Interviewer: The target is a DUF35 domain-containing protein from Nitrospirota.

Target sequence: MSSSLVLAEEPTSIQQILEEPKIYHLRHVTMRGTVRDVQPLAPYTLASGDPCYGAYLFRLEEDEATISVAVLGICGRPVVRDPEVEDGDRVEVSATIQAPSHGGTILSFKGPKAASEEEAVVQAVADRILPIVE

Starting minibinder: QSKLEIVERFAREAYEEVRREGAEDLRTLVGYLVHYLYEEAKRLSEEELEETAREYMEFLRKLIREYKAQ

Here is the predicted structure of the unmutated complex.
């Protein structure tokens, strides 16, 4: 009587995203994989001067493909937020893909900005991370 | 007009525009923009906050154009 239905979006292959990033730019996807290289980030500052805490990065690995995943910080009041994942975790990530073309714009940890030519990186900005129960 | 009203108006308009334009895949980024604007309200004057909200809306419209161009 306590079970709820969870409707899962069909996962998108990480390899497909990396092979055709322009098609996935700004698309919302669900990905599945193994967490690698969790990197908590030091506090950073918005243009307003407000500090932001608890941001982190990781790579999500599916077979031989990996994609960078960003979890943006919480800003304003200092909070302690450890990353919600550890290396080796099997997770489902819901995210919007950022793969801007030359001269495009992105949402960075510090807010909207223009993408430099050296920032032409495929990155997923996560809104939800759930453990995979197998 | 309070600063909270400015942020709430931005949020309503941003989510509605994404929905109206069929670009709901951008919901994640809109959520972050609303969060950032809410935090900016703590330091900015009402005039500065309205200007920032307009800048965020222009950014969002640029993303919507990029999304639809695919």
């Amino acid at each position: 009587m306590s079970s709820s239905l969870v409707l899962a979006e069909e996962p998108t292959s990480i390899q497909q995203i990396l092979e055709e990033p322009k098609i996935y730019h700004l698309r919302h996807v669900t990905m599945r994989g193994t967490v690698r290289d969790v990197q908590p980030l030091a506090p950073y500052t918005l243009a307003s001067g407000d500090p932001c805490y608890g941001a982190y990065l990781f790579r999500l690995e599916e077979d031989e493909a990996t994609i960078s995943v960003a979890v943006l910080g919480i800003c304003g009041r200092p909070v302690v937020r450890d990353p919600e994942v550890e290396d080796g975790d099997r997770v489902e990530v819901s995210a919007t893909i950022q793969a801007p073309s030359h001269g495009g714009t992105i949402l960075s940890f510090k807010g909207p900005k223009a993408a430099s030519e050296e920032e032409a990186v495929v990155q997923a900005v996560a809104d939800r991370i759930l453990p995979i129960v197998e | 007009q309070s600063k909270l009203e400015i942020v709430e108006r931005f949020a309503r308009e941003a989510y509605e525009e994404v929905r109206r334009e069929g670009a709901e895949d951008l919901r994640t980024l809109v959520g972050y923009l609303v969060h950032y604007l809410y935090e900016e309200a703590k330091r900015l004057s009402e005039e500065e906050l309205e200007e920032t909200a307009r800048e965020y809306m222009e950014f969002l419209r640029k993303l919507i154009r990029e999304y639809k161009a695919q």

Designer: The structures and binding changes we discuss are all computed predictions, not experimental observations.

Interviewer: Is the binder's D25W variant predicted to lose affinity for the target?

Designer: Yes, predicted affinity falls. The binder's Asp25, in helix 2, lies against target Arg27 and His28 and hydrogen-bonds to the His28 backbone. Tryptophan yields no reliable pose, perhaps because this polar spot suits a small acid better than a bulky ring.

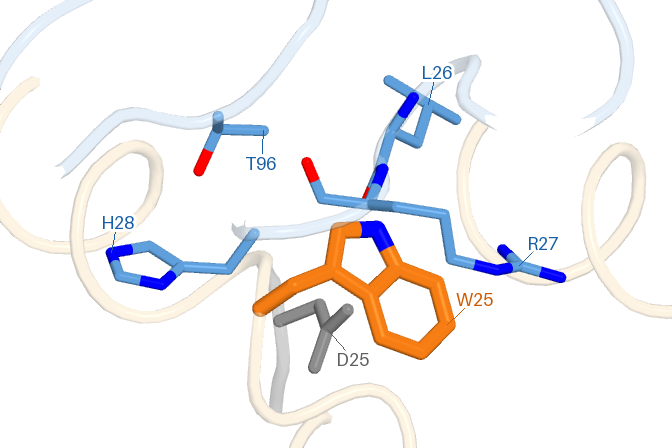
D25W overlaid on the earlier pose near target Arg27, His28 and Thr96, with the old side chain gray, the new one orange and target residues blue. Throughout, dashed lines are the polar contacts of just the one model drawn; the text follows the consensus of the predictions, so the two can differ.

Interviewer: Any predicted binding penalty from Y32H?

Designer: None to speak of, and no bonus, so the parent sequence stays. Tyr32, in binder helix 2, touches target Leu72, Leu107 and Val125 and hydrogen-bonds to the Ala126 backbone. Histidine keeps only Leu72 and Leu107, suggesting that a flat ring does much of the job.

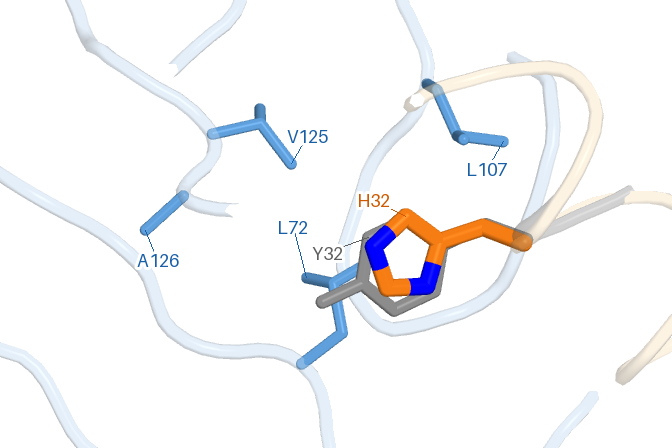
Y32H with target Leu72, Leu107, Val125 and Ala126.

Interviewer: If E66F were the only difference from the parent sequence, would modelled binding remain the same?

Designer: No, it would decrease. Glu66, in binder helix 3, hydrogen-bonds to target His25. A phenylalanine side chain cannot do that, which may be why the variant has no convincing placement.

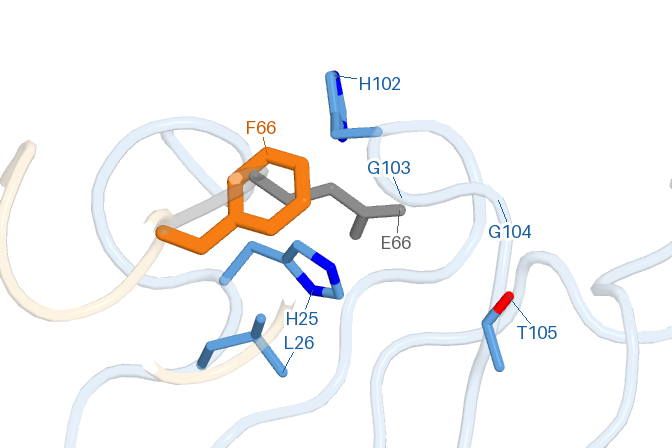
E66F near target His25, Gly104 and Thr105.

Interviewer: Characterise the effect of K42F on binding.

Designer: Favourable: predicted binding improves, and this becomes the parent sequence. Lys42, in binder helix 2, has no lasting contact with the target, and phenylalanine only grazes target Asp50. So little contact does not explain the gain.

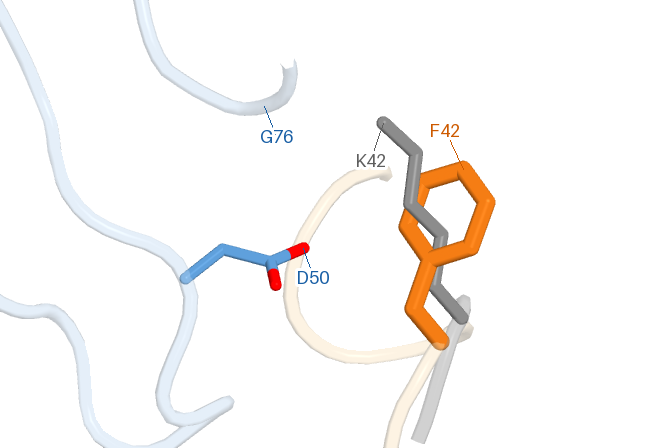
K42F with target Asp50 and Gly76.

Interviewer: Does the E39Q variant lose affinity?

Designer: Yes, in the prediction it does. Glu39, in binder helix 2, rests against target Leu46 and Cys75, close to the like charge of Asp50. Glutamine keeps those contacts and removes the charge, which sounds helpful. However, binder Glu66 loses a hydrogen bond to the target's Thr105 backbone, and the local contacts offer no clear cause.

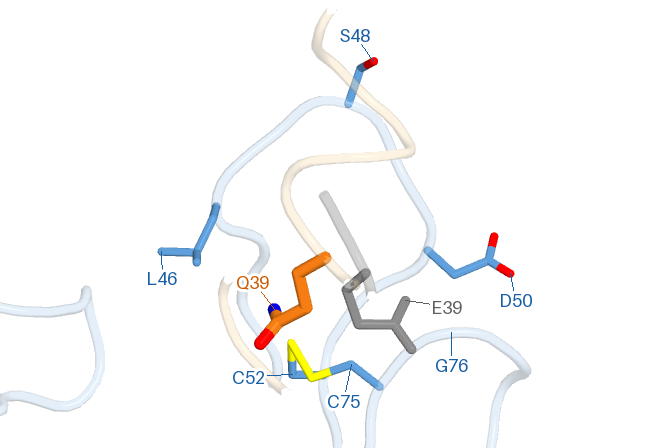
E39Q with target Leu46, Asp50 and Cys75.

Interviewer: Any binding penalty from Y36W?

Designer: None; it's a predicted bonus, and it joins K42F in the parent sequence. Tyr36, in binder helix 2, meets target Leu46, Leu107 and Gly111 and hydrogen-bonds to the Phe109 backbone. Tryptophan keeps that packing, adds Leu72 and Cys75, and bonds to the Gly73 backbone instead. The larger ring probably fills this hydrophobic patch better. Elsewhere, binder Arg27 gains target His28 and binder Glu39 gains target Ile74, while some contacts of binder Asp25, Tyr32 and Leu33 disappear.

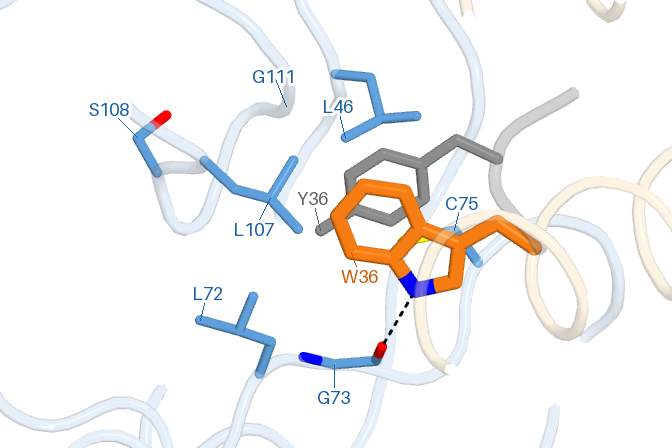
Y36W with target Leu46, Leu72, Gly73, Cys75 and Leu107.

Interviewer: With L63V as the only change to the parent sequence, would binding stay the same?

Designer: No, it is predicted to drop sharply. Leu63, in binder helix 3, touches target Leu26 and Thr105, and so does valine. Other contacts shuffle, with binder Leu29 losing target Val125, but they hardly explain so large a drop. Valine is shorter and less comfortable in helices, and either could matter.

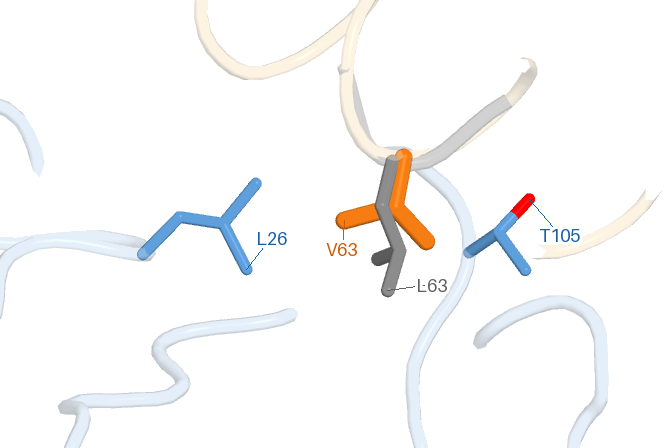
L63V with target Leu26 and Thr105.

Interviewer: How would you characterise R43K?

Designer: Very unfavourable: modelled binding suffers badly. Arg43, in binder helix 2, forms a salt bridge with target Asp50 and leans on Pro51. Lysine keeps the charge yet gives no dependable pose, so positive charge alone appears insufficient.

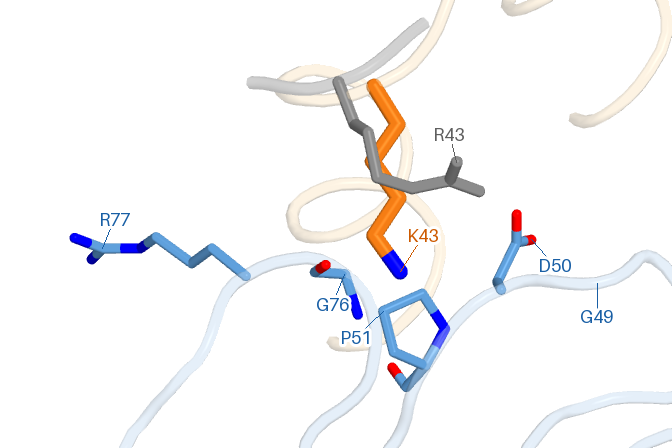
R43K overlaid on the earlier pose near target Asp50 and Pro51.

Interviewer: Does the W36H variant lose affinity?

Designer: Yes, predicted affinity falls steeply. Histidine gives up the tryptophan's contacts, including target Leu46, Leu72, Cys75 and Leu107. It sits by target Phe109 and Lys110, hydrogen-bonding to the Phe109 backbone. The smaller, more polar ring seems unable to cover the hydrophobic patch.

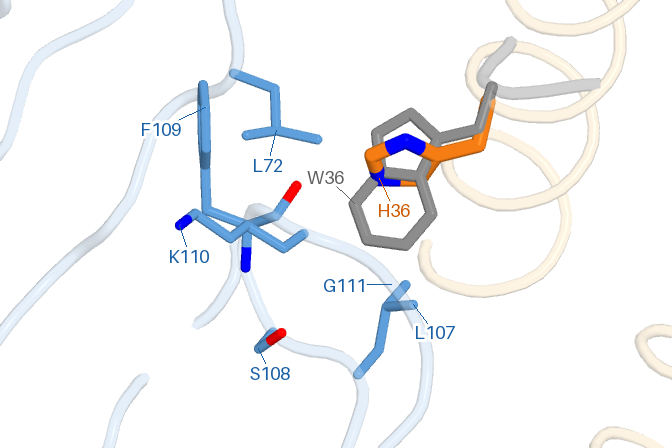
W36H, with the old binder overlaid on the new pose, near target Leu107, Phe109 and Lys110.

Interviewer: Any binding penalty from T28E?

Designer: Yes, a large predicted penalty. Thr28, in binder helix 2, hydrogen-bonds to target Thr96 and Asp127 and touches Val125. Glutamate loses those bonds and puts a negative charge beside Asp127, where repulsion is likely. Binder Asp25 also loses its backbone bond to target Thr96, and binder Arg27 lets go of target His28.

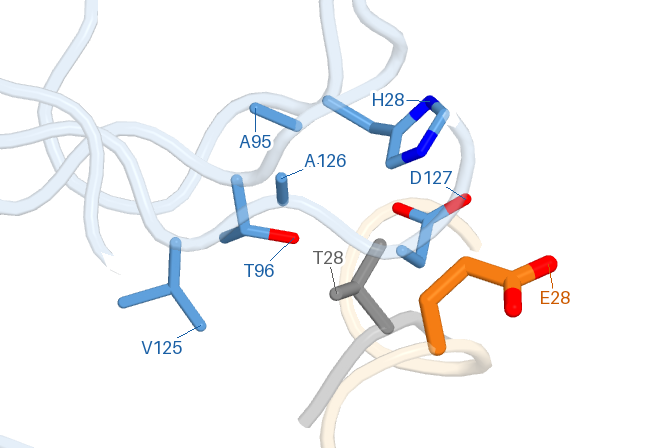
T28E with target His28, Thr96, Val125 and Asp127.

Interviewer: If only L63N separated a variant from the parent sequence, would binding be unchanged?

Designer: No, computed binding would decrease greatly. Leucine's contacts with target Leu26 and Thr105 give way to an uncertain pose. Asparagine is polar and, like valine, shorter and less suited to a helix, so the site may need leucine's nonpolar reach and helical fit.

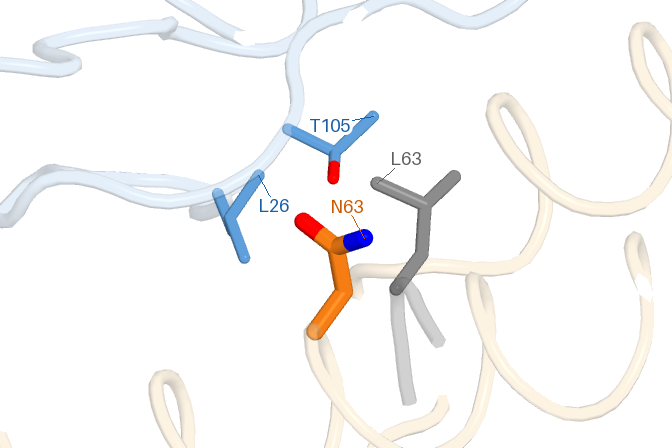
L63N with target Leu26 and Thr105.

Interviewer: Characterise the effect of Y32M.

Designer: Strongly unfavourable for predicted binding. Binder Tyr32 now hydrogen-bonds to the backbones of target Leu72 and Ala126 and lies against Leu72 and Val125. With methionine, no trustworthy pose emerges. Histidine was tolerated in an earlier parent sequence, so the missing feature may be a rigid ring with a polar group.

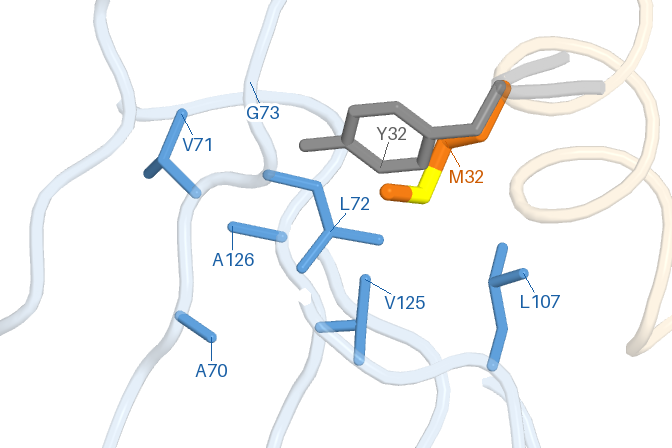
Y32M overlaid on the earlier pose near target Leu72, Val125 and Ala126.

Interviewer: Is affinity expected to fall with W36F?

Designer: Yes, it is. The pose shifts, and phenylalanine touches target Leu107, Ser108, Phe109 and Gly111, leaving Leu46, Leu72, Cys75 and the Gly73 hydrogen bond behind. Tyrosine, histidine and phenylalanine all trail tryptophan, which suggests that its broad ring and the placement of its NH both help.

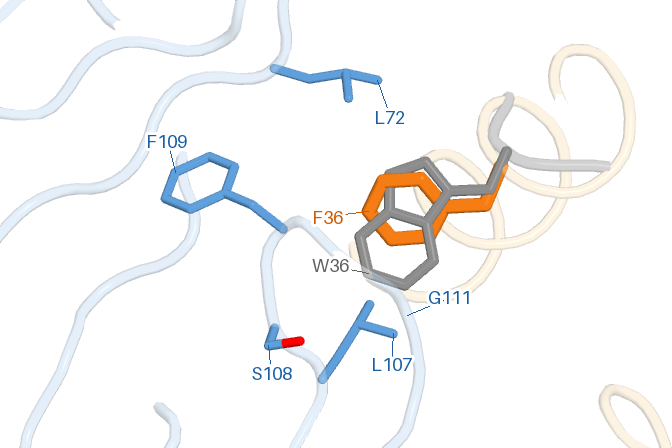
W36F, with the old binder overlaid on the new pose, near target Leu107, Ser108 and Phe109.

Interviewer: Any binding penalty from Y32V?

Designer: Yes, the predicted penalty is heavy, and the binder has no well-defined placement. Valine cannot reproduce tyrosine's bonds to the target's Leu72 and Ala126 backbones. As with methionine, hydrophobicity alone looks inadequate.

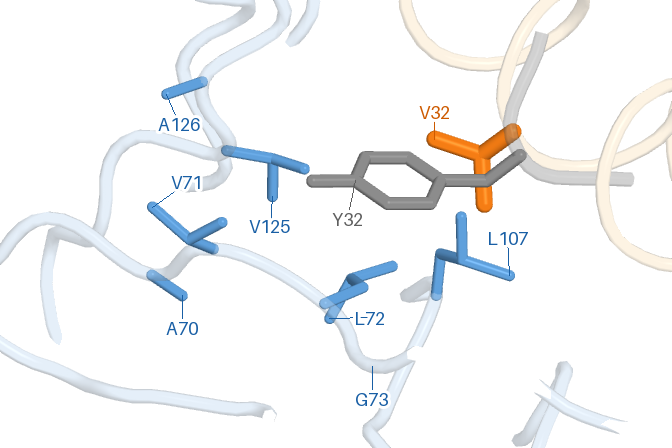
Y32V with target Leu72, Val125 and Ala126.

Interviewer: If R43L were the sole difference from the parent sequence, would binding remain the same?

Designer: No, it is predicted to increase, and the substitution is carried forward. Leucine gives up the salt bridge to target Asp50, keeps Pro51 and adds Gly76. Given the lysine result, I infer that a snug fit against this surface matters more than charge.

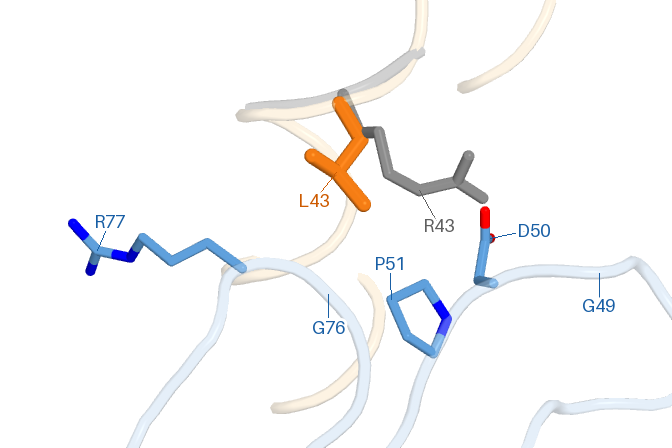
R43L with target Asp50, Pro51 and Gly76.

Interviewer: Characterise L63V in this new parent sequence.

Designer: Unfavourable again: predicted binding suffers greatly. Valine still touches target Leu26 and Thr105, and binder Asp25 gains a hydrogen bond to the target's His28 backbone. The contacts don't explain the loss, but the preference for leucine holds in both backgrounds.

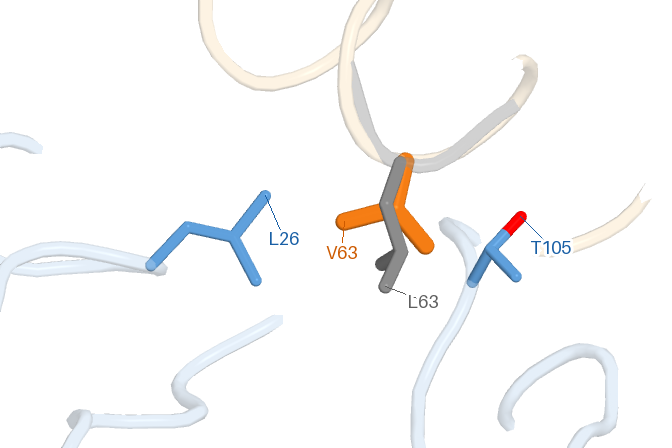
L63V with target Leu26 and Thr105.

Interviewer: Which design comes out best overall?

Designer: The one carrying Y36W, K42F and R43L. It has a confidently modelled interface and far better predicted binding than the start.

Final sequence: QSKLEIVERFAREAYEEVRREGAEDLRTLVGYLVHWLYEEAFLLSEEELEETAREYMEFLRKLIREYKAQ

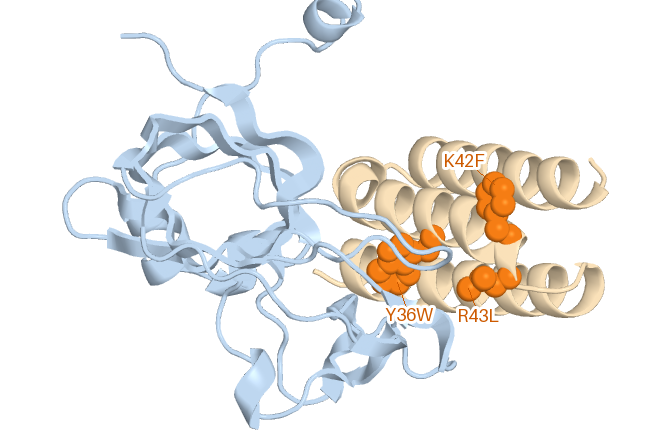
The final complex, with the target pale blue, the binder pale orange and the side chains that differ from the start as orange spheres.

Interviewer: What does this target want from a binder?

Designer: Along binder helix 2, the predictions favour tryptophan at 36, spanning target Leu46, Leu72, Cys75 and Leu107, and a ring with a polar group at 32, such as tyrosine. They favour keeping the small, polar Asp25 by target His28 and Thr28 by target Thr96 and Asp127. Further along, they prefer leucine at 43, against target Pro51 and Gly76, with Phe42 and Glu39. In the final model, Phe42 touches target Arg77 and Glu39 forms a salt bridge with it.

In binder helix 3, they favour Leu63 against target Leu26 and Thr105, and Glu66, which ends up hydrogen-bonded to Thr105. Binder Leu29 and Phe59 also contact target Leu107, though neither is varied.

The predictions argue against bulky aromatics at binder positions 25 and 66, an acid at 28, methionine or valine at 32, smaller rings at 36, and shorter side chains at 63. Even conservative-looking substitutions, such as glutamine at 39 or lysine at 43, carry a predicted cost.